A protein surface made largely of loops poses a mixed chemical problem. Its exposed backbone and charged side chains are well served by water, so a binder must replace the hydrogen bonds it displaces while covering what nonpolar surface there is. The site considered here, on a flavin reductase from Limosilactobacillus, is of this kind, and the binder is a 125-residue nanobody. All structures and outcomes below come from computation, and none has been measured.

The target sequence: MNNLHSFTSDQLSTSDNYKLLSGLIIPRTIAWVSTLNEDGSVNLAPFSFFSSVPSSRPLITLGIGNKETGVPKDTVRNLLREKEGVVHIPNKDDLVTLNATSATIPYGQSEVTEQELNLVPSNVIKTPALATSRVRLETKLYKEVVVNDHTGKQDASVLLLEVVNYSIDPKIVDDRYYTNITQLDPLIRLSGPNYGHLYDIYSYDRPDHESQPS

The starting nanobody: QVQLVETGGGLVQAGGSLRLSCAASGRTFSDYFIAWFRQAPGTEREFVALILWNGKTYYADSVKGRFVISRDNDKNMAYLQMNSLKSEDTAIYYCGAPTYVTKRGDKILSNVLYWGQGTQVTVSS

Numbering is sequential along each chain. At the outset, binder F33, L52, N54, Y58 and V101 gather around the target's E38–D39–G40 loop. Binder W53 lies against target L36, G40, E82 and K126, hydrogen bonding to E82, and binder D31 also meets K126. In CDR3, T99 and L113 rest on target P121, while Y100 covers target V42 and L119. Each trial mutates the binder and is compared with the parent, the best design so far.

Trial 1, L52V/V101Y/R104K, ranks lower than the parent. Binder L52 normally leans on target D39, V101 shares a backbone hydrogen bond with target G40, and R104 has no lasting partner. The variant cannot be placed reliably, and the effects of shrinking one contact residue and enlarging another cannot be separated.

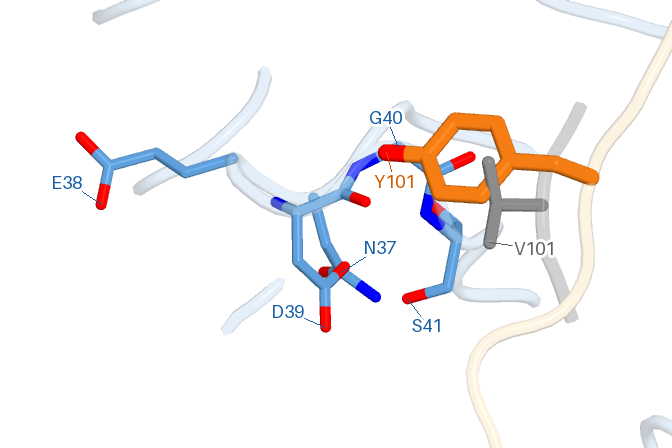
V101Y, overlaid on the parent's pose near target D39, G40 and S41, with the old side chain gray, the new one orange and target residues blue. In every panel, a dashed line is a polar contact in that particular model; a bond that most other predictions lack is treated as absent in the text.

Trial 2, Y100R, weakens the modelled interaction. The tyrosine ring covers target V42 and L119, whereas the arginine variant finds no convincing pose. A flexible, charged side chain is probably a poor cover for these hydrocarbons.

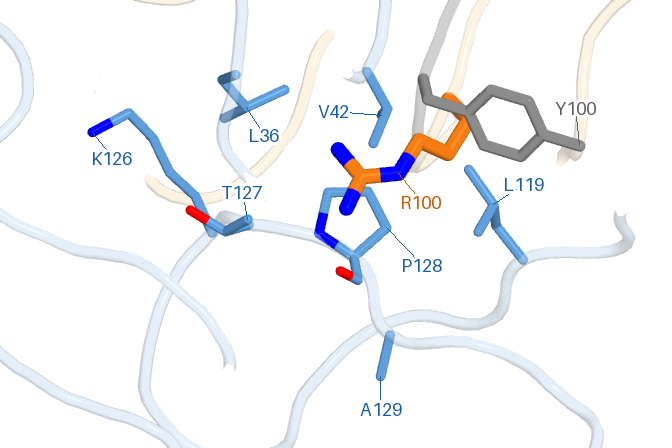
Y100R, overlaid on the parent's pose near target V42, L119 and P128.

In trial 3, L52F/L113I, the ranking falls. Binder L52 against target D39 becomes a rigid ring, and binder L113 against target P121 becomes branched nearer its backbone. Both stay hydrophobic, so shape may be the difficulty, but the uncertain pose implicates neither in particular.

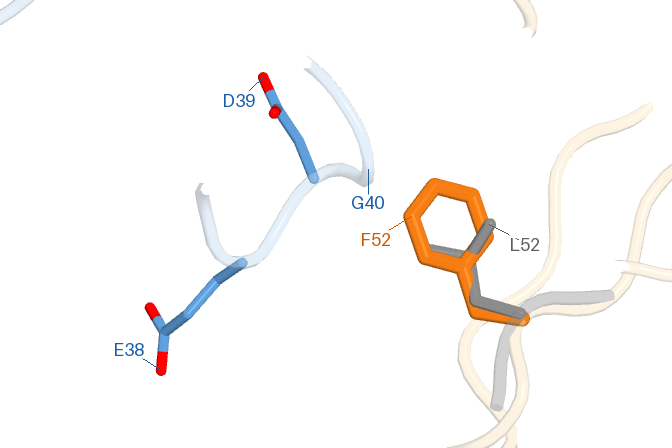
L52F, overlaid on the parent's pose beside target E38, D39 and G40.

Trial 4, D31Q/K103R, ranks lower. Glutamine lengthens and neutralizes the CDR1 residue beside target K126, while arginine enlarges a lysine that only grazes target D39, S41, G108 and S110. No dependable pose emerges, and the cause remains open.

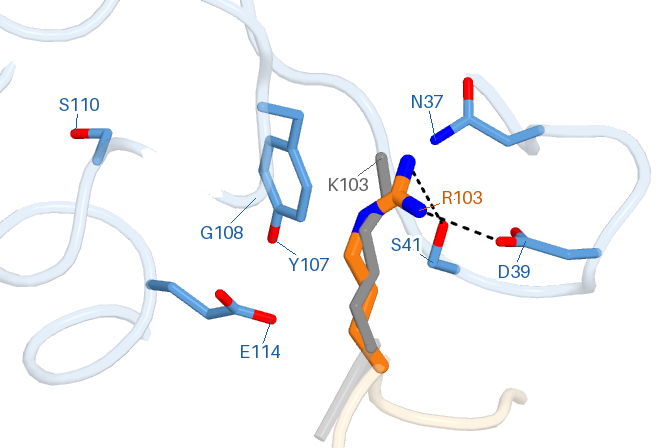
K103R among target D39, S41, G108 and S110.

With trial 5, D31N/T99V, the modelled interaction gets stronger. Binder N31 keeps the contact with target K126 and adds a hydrogen bond to the backbone of V124, plausibly because an amide can donate where a carboxylate cannot. At binder position 99, a methyl replaces the hydroxyl, and contact spreads from target P121 to L119, V120 and P128. Either change could account for the gain, and both pass into the new parent.

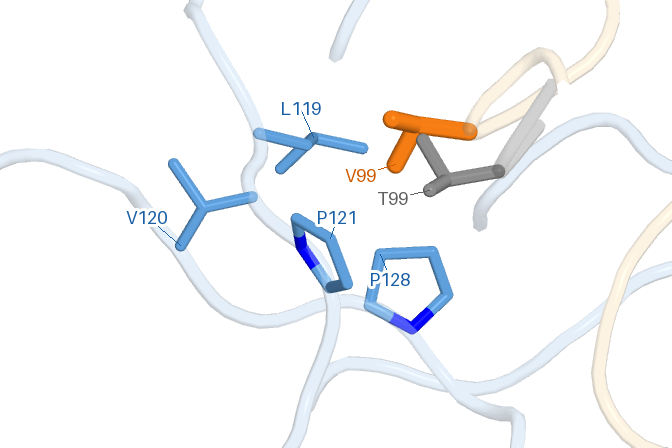
T99V beside target L119, V120, P121 and P128.

Trial 6, V101I/T102D/N111R, ranks below this parent. The mutations add a carbon against target G40, a negative charge at the fringe near target T113, and a positive charge where the binder has no regular contact. The resulting pose is too uncertain to explain the loss.

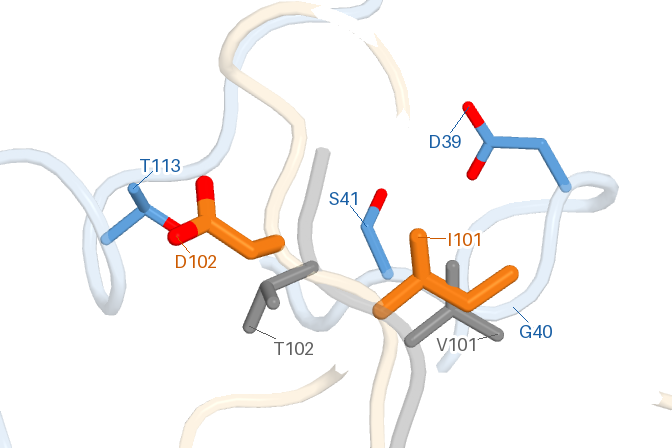
V101I and T102D near target G40, S41 and T113.

Trial 7, V101Y alone, makes the modelled interaction much weaker. Valine sits against target G40 while the two backbones hydrogen bond, and with tyrosine no reliable arrangement is found. Glycine permits a very close approach, which a large ring probably obstructs. This mutation may also have contributed to the loss in trial 1.

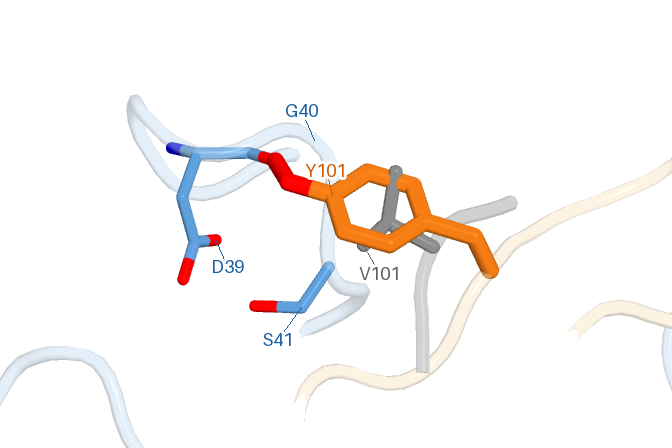
V101Y beside target D39, G40 and S41.

Trial 8, T28N/T102D, ranks far lower. Binder T28 in CDR1 has no consistent partner and T102 only brushes target T113, yet the variant has no well-defined pose. The contacts do not explain so large a drop.

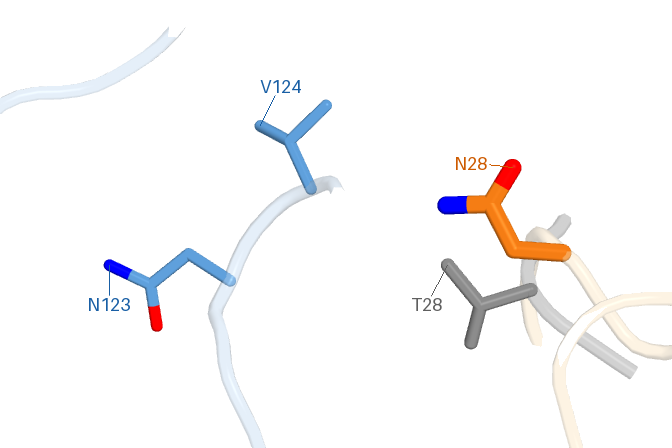
T28N near target N123 and V124.

For trial 9, T28N/L52V/T102D, the ranking is again far below the parent's. The same pair now comes with a shorter side chain against target D39, and the pose is still unresolved. Because the pair fares badly by itself, little can be learned about the valine.

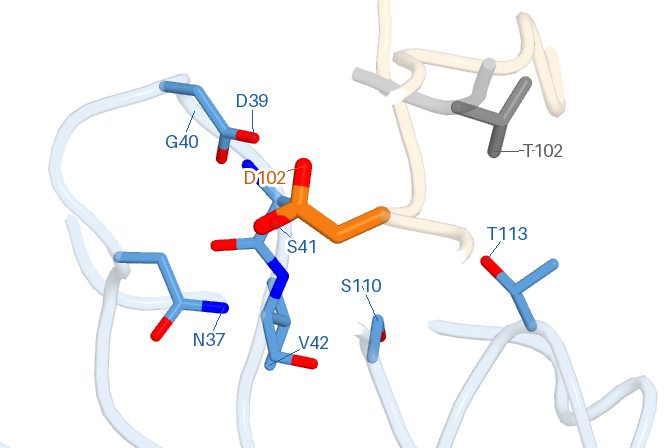
T102D, overlaid on the parent's pose near target S41, S110 and T113.

In trial 10, L52W, the modelled interaction weakens sharply. Leucine fits against target D39, but the tryptophan variant settles into no trustworthy pose. The indole may crowd the loop whose backbone binder N54 and Y58 also hold. The valine and phenylalanine variants rank lower too, although both carry other mutations.

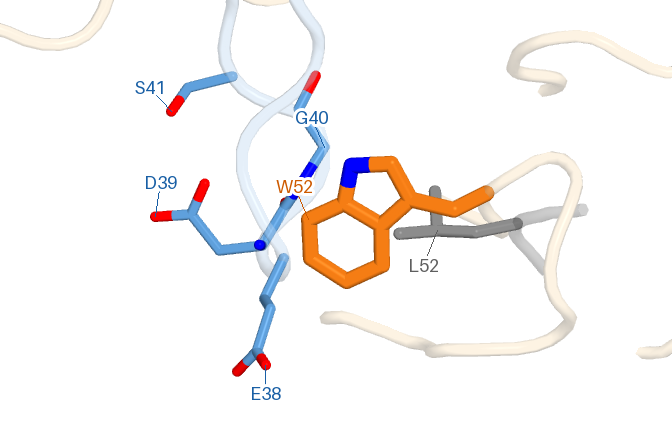
L52W beside target E38, D39 and G40.

Trial 11, P98L/V101I/T102D, ranks higher. Binder I101 preserves the packing and backbone hydrogen bond at target G40, D102 still skims target T113, and L98 makes no persistent contact. Nearby, binder K103 now rests on target D39 and T113 and hydrogen bonds to T113 through its backbone, while binder V99 loses target V120.

Two of these mutations also appear in trial 6, so attention falls on P98L. Removing proline's backbone constraint may let CDR3 settle differently, but this is an inference, since the two variants also differ at position 111. All three mutations are carried forward.

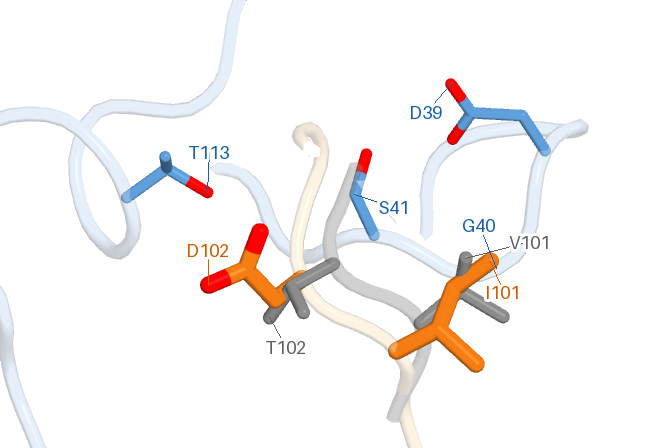
V101I and T102D with target D39, G40, S41 and T113.

Trial 13 follows below the same parent as trial 12, K56N/Y100T, which ranks far lower. Binder K56 only skirts target E38 and D39, though its charge complements theirs, and Y100 covers target V42 and L119. The variant gives up both the charge and the ring and cannot be positioned with confidence. Loss of the ring is a likely contributor, in keeping with trial 2, but it is not isolated here.

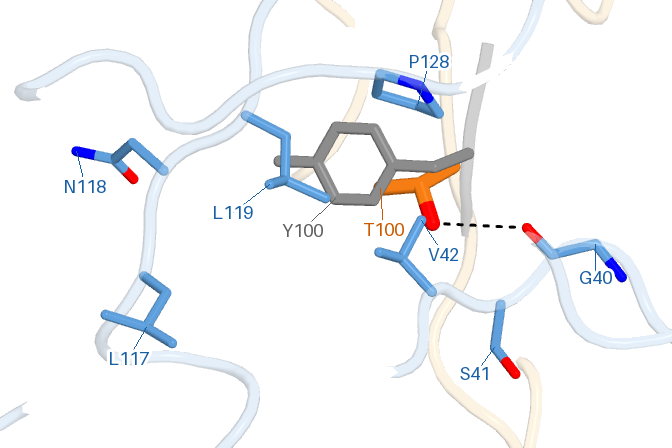
Y100T near target V42, L119 and P128.

Trial 13, D102S, leaves the modelled interaction essentially unchanged. Serine touches target T113 as lightly as aspartate does, while binder K103 loses its hydrogen bonds to target G108 and T113. Neither those bonds nor the charge at 102 appears essential. The parent keeps D102.

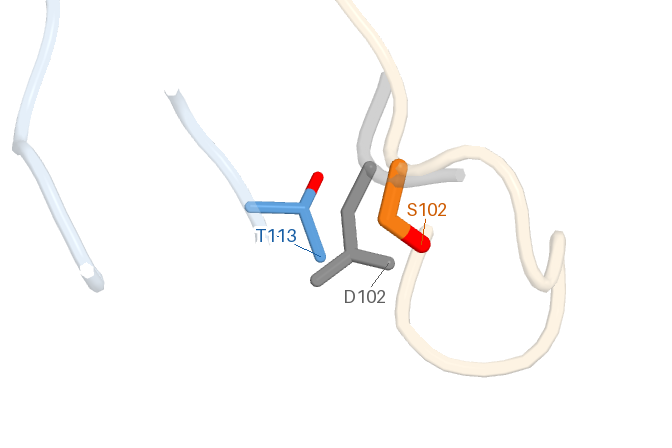
D102S beside target T113.

In trial 14, N111R, the modelled interaction gets stronger. The asparagine has no steady partner, whereas the longer arginine reaches target N118 and hydrogen bonds to it. That reach plausibly outweighs the loss of packing between binder K103 and target T113. The same mutation belongs to the lower-ranked variant of trial 6, so its value seems to depend on the rest of the loop. R111 is retained.

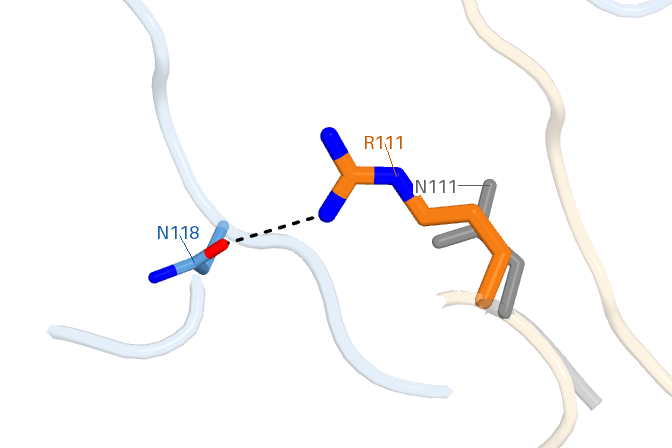
N111R beside target N118.

Trial 15, R104G, moves the design up the ranking. Neither residue engages the target consistently, so the contacts offer no explanation. Glycine may allow CDR3 a more favorable turn, or removing the charge may help. G104 joins the parent.

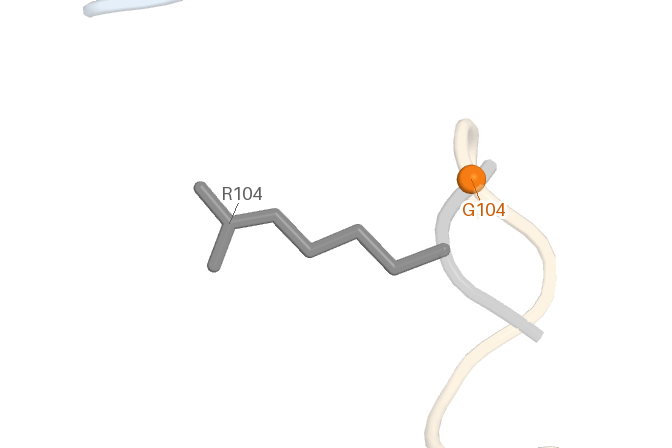
R104G, with no target residue close enough to be drawn.

Trial 16, N31R/D106E, ranks about level with the parent. Binder R31 trades the hydrogen bond to the backbone of target V124 for bonds to the backbones of S122, N123 and I125, and it lies along V124, I125 and K126. Position 106 stays out of contact. The richer network brings no net predicted gain, perhaps because ordering and desolvating a long, charged side chain is costly. Neither mutation is kept.

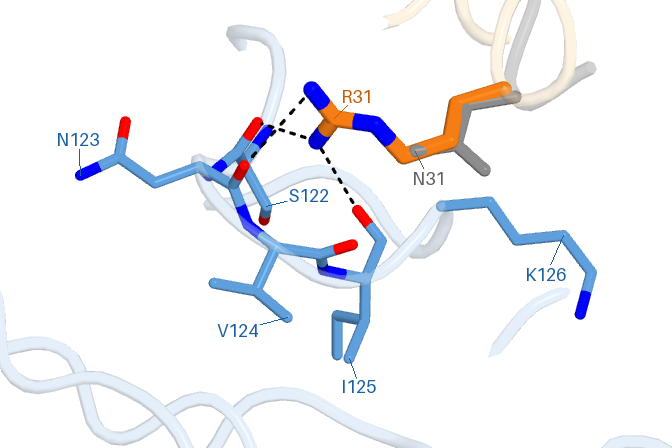
N31R alongside target S122, N123, V124, I125 and K126.

The best design overall is that of trial 15, carrying D31N/P98L/T99V/V101I/T102D/R104G/N111R. It ranks far above the start, and its interface is predicted with confidence.

Its sequence: QVQLVETGGGLVQAGGSLRLSCAASGRTFSNYFIAWFRQAPGTEREFVALILWNGKTYYADSVKGRFVISRDNDKNMAYLQMNSLKSEDTAIYYCGALVYIDKGGDKILSRVLYWGQGTQVTVSS

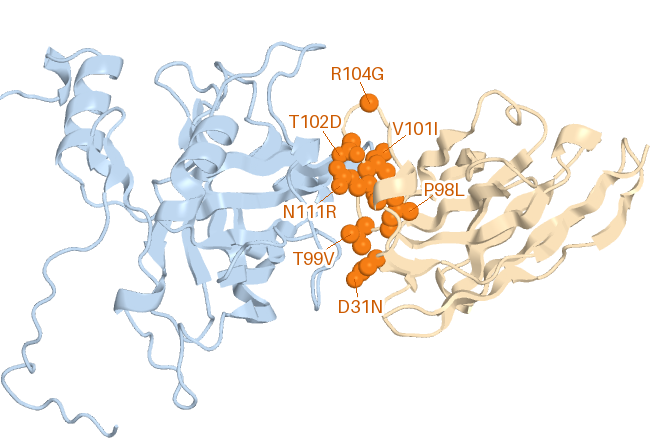
The final complex, with the target pale blue, the binder pale orange and the side chains that differ from the start as orange spheres.

The predictions favor a binder that fits closely around the target's E38–G40 loop. Valine or isoleucine at binder position 101 preserves the backbone pairing with G40, with F33 alongside. Leucine at 52 rests on D39, and N54 and Y58 hydrogen bond to the loop's backbone. Binder W53 bridges target L36, E38, E82 and K126, although it, F33, N54 and Y58 are never varied.

On the neighboring nonpolar patch, the models favor tyrosine at binder position 100, which in the final complex covers target V42, L119 and P128 and hydrogen bonds to the L119 backbone. Aliphatic V99 and L113 meet target P121. At the edge, a hydrogen bond donor such as N31 suits the exposed backbone around target V124. Arginine at 111 and glycine at 104 are each favored in the later CDR3, though neither is among the final model's main contacts.

The predictions argue against large rings at binder positions 52 and 101, against giving up the ring at 100, and against judging a mutation by its hydrogen bonds alone.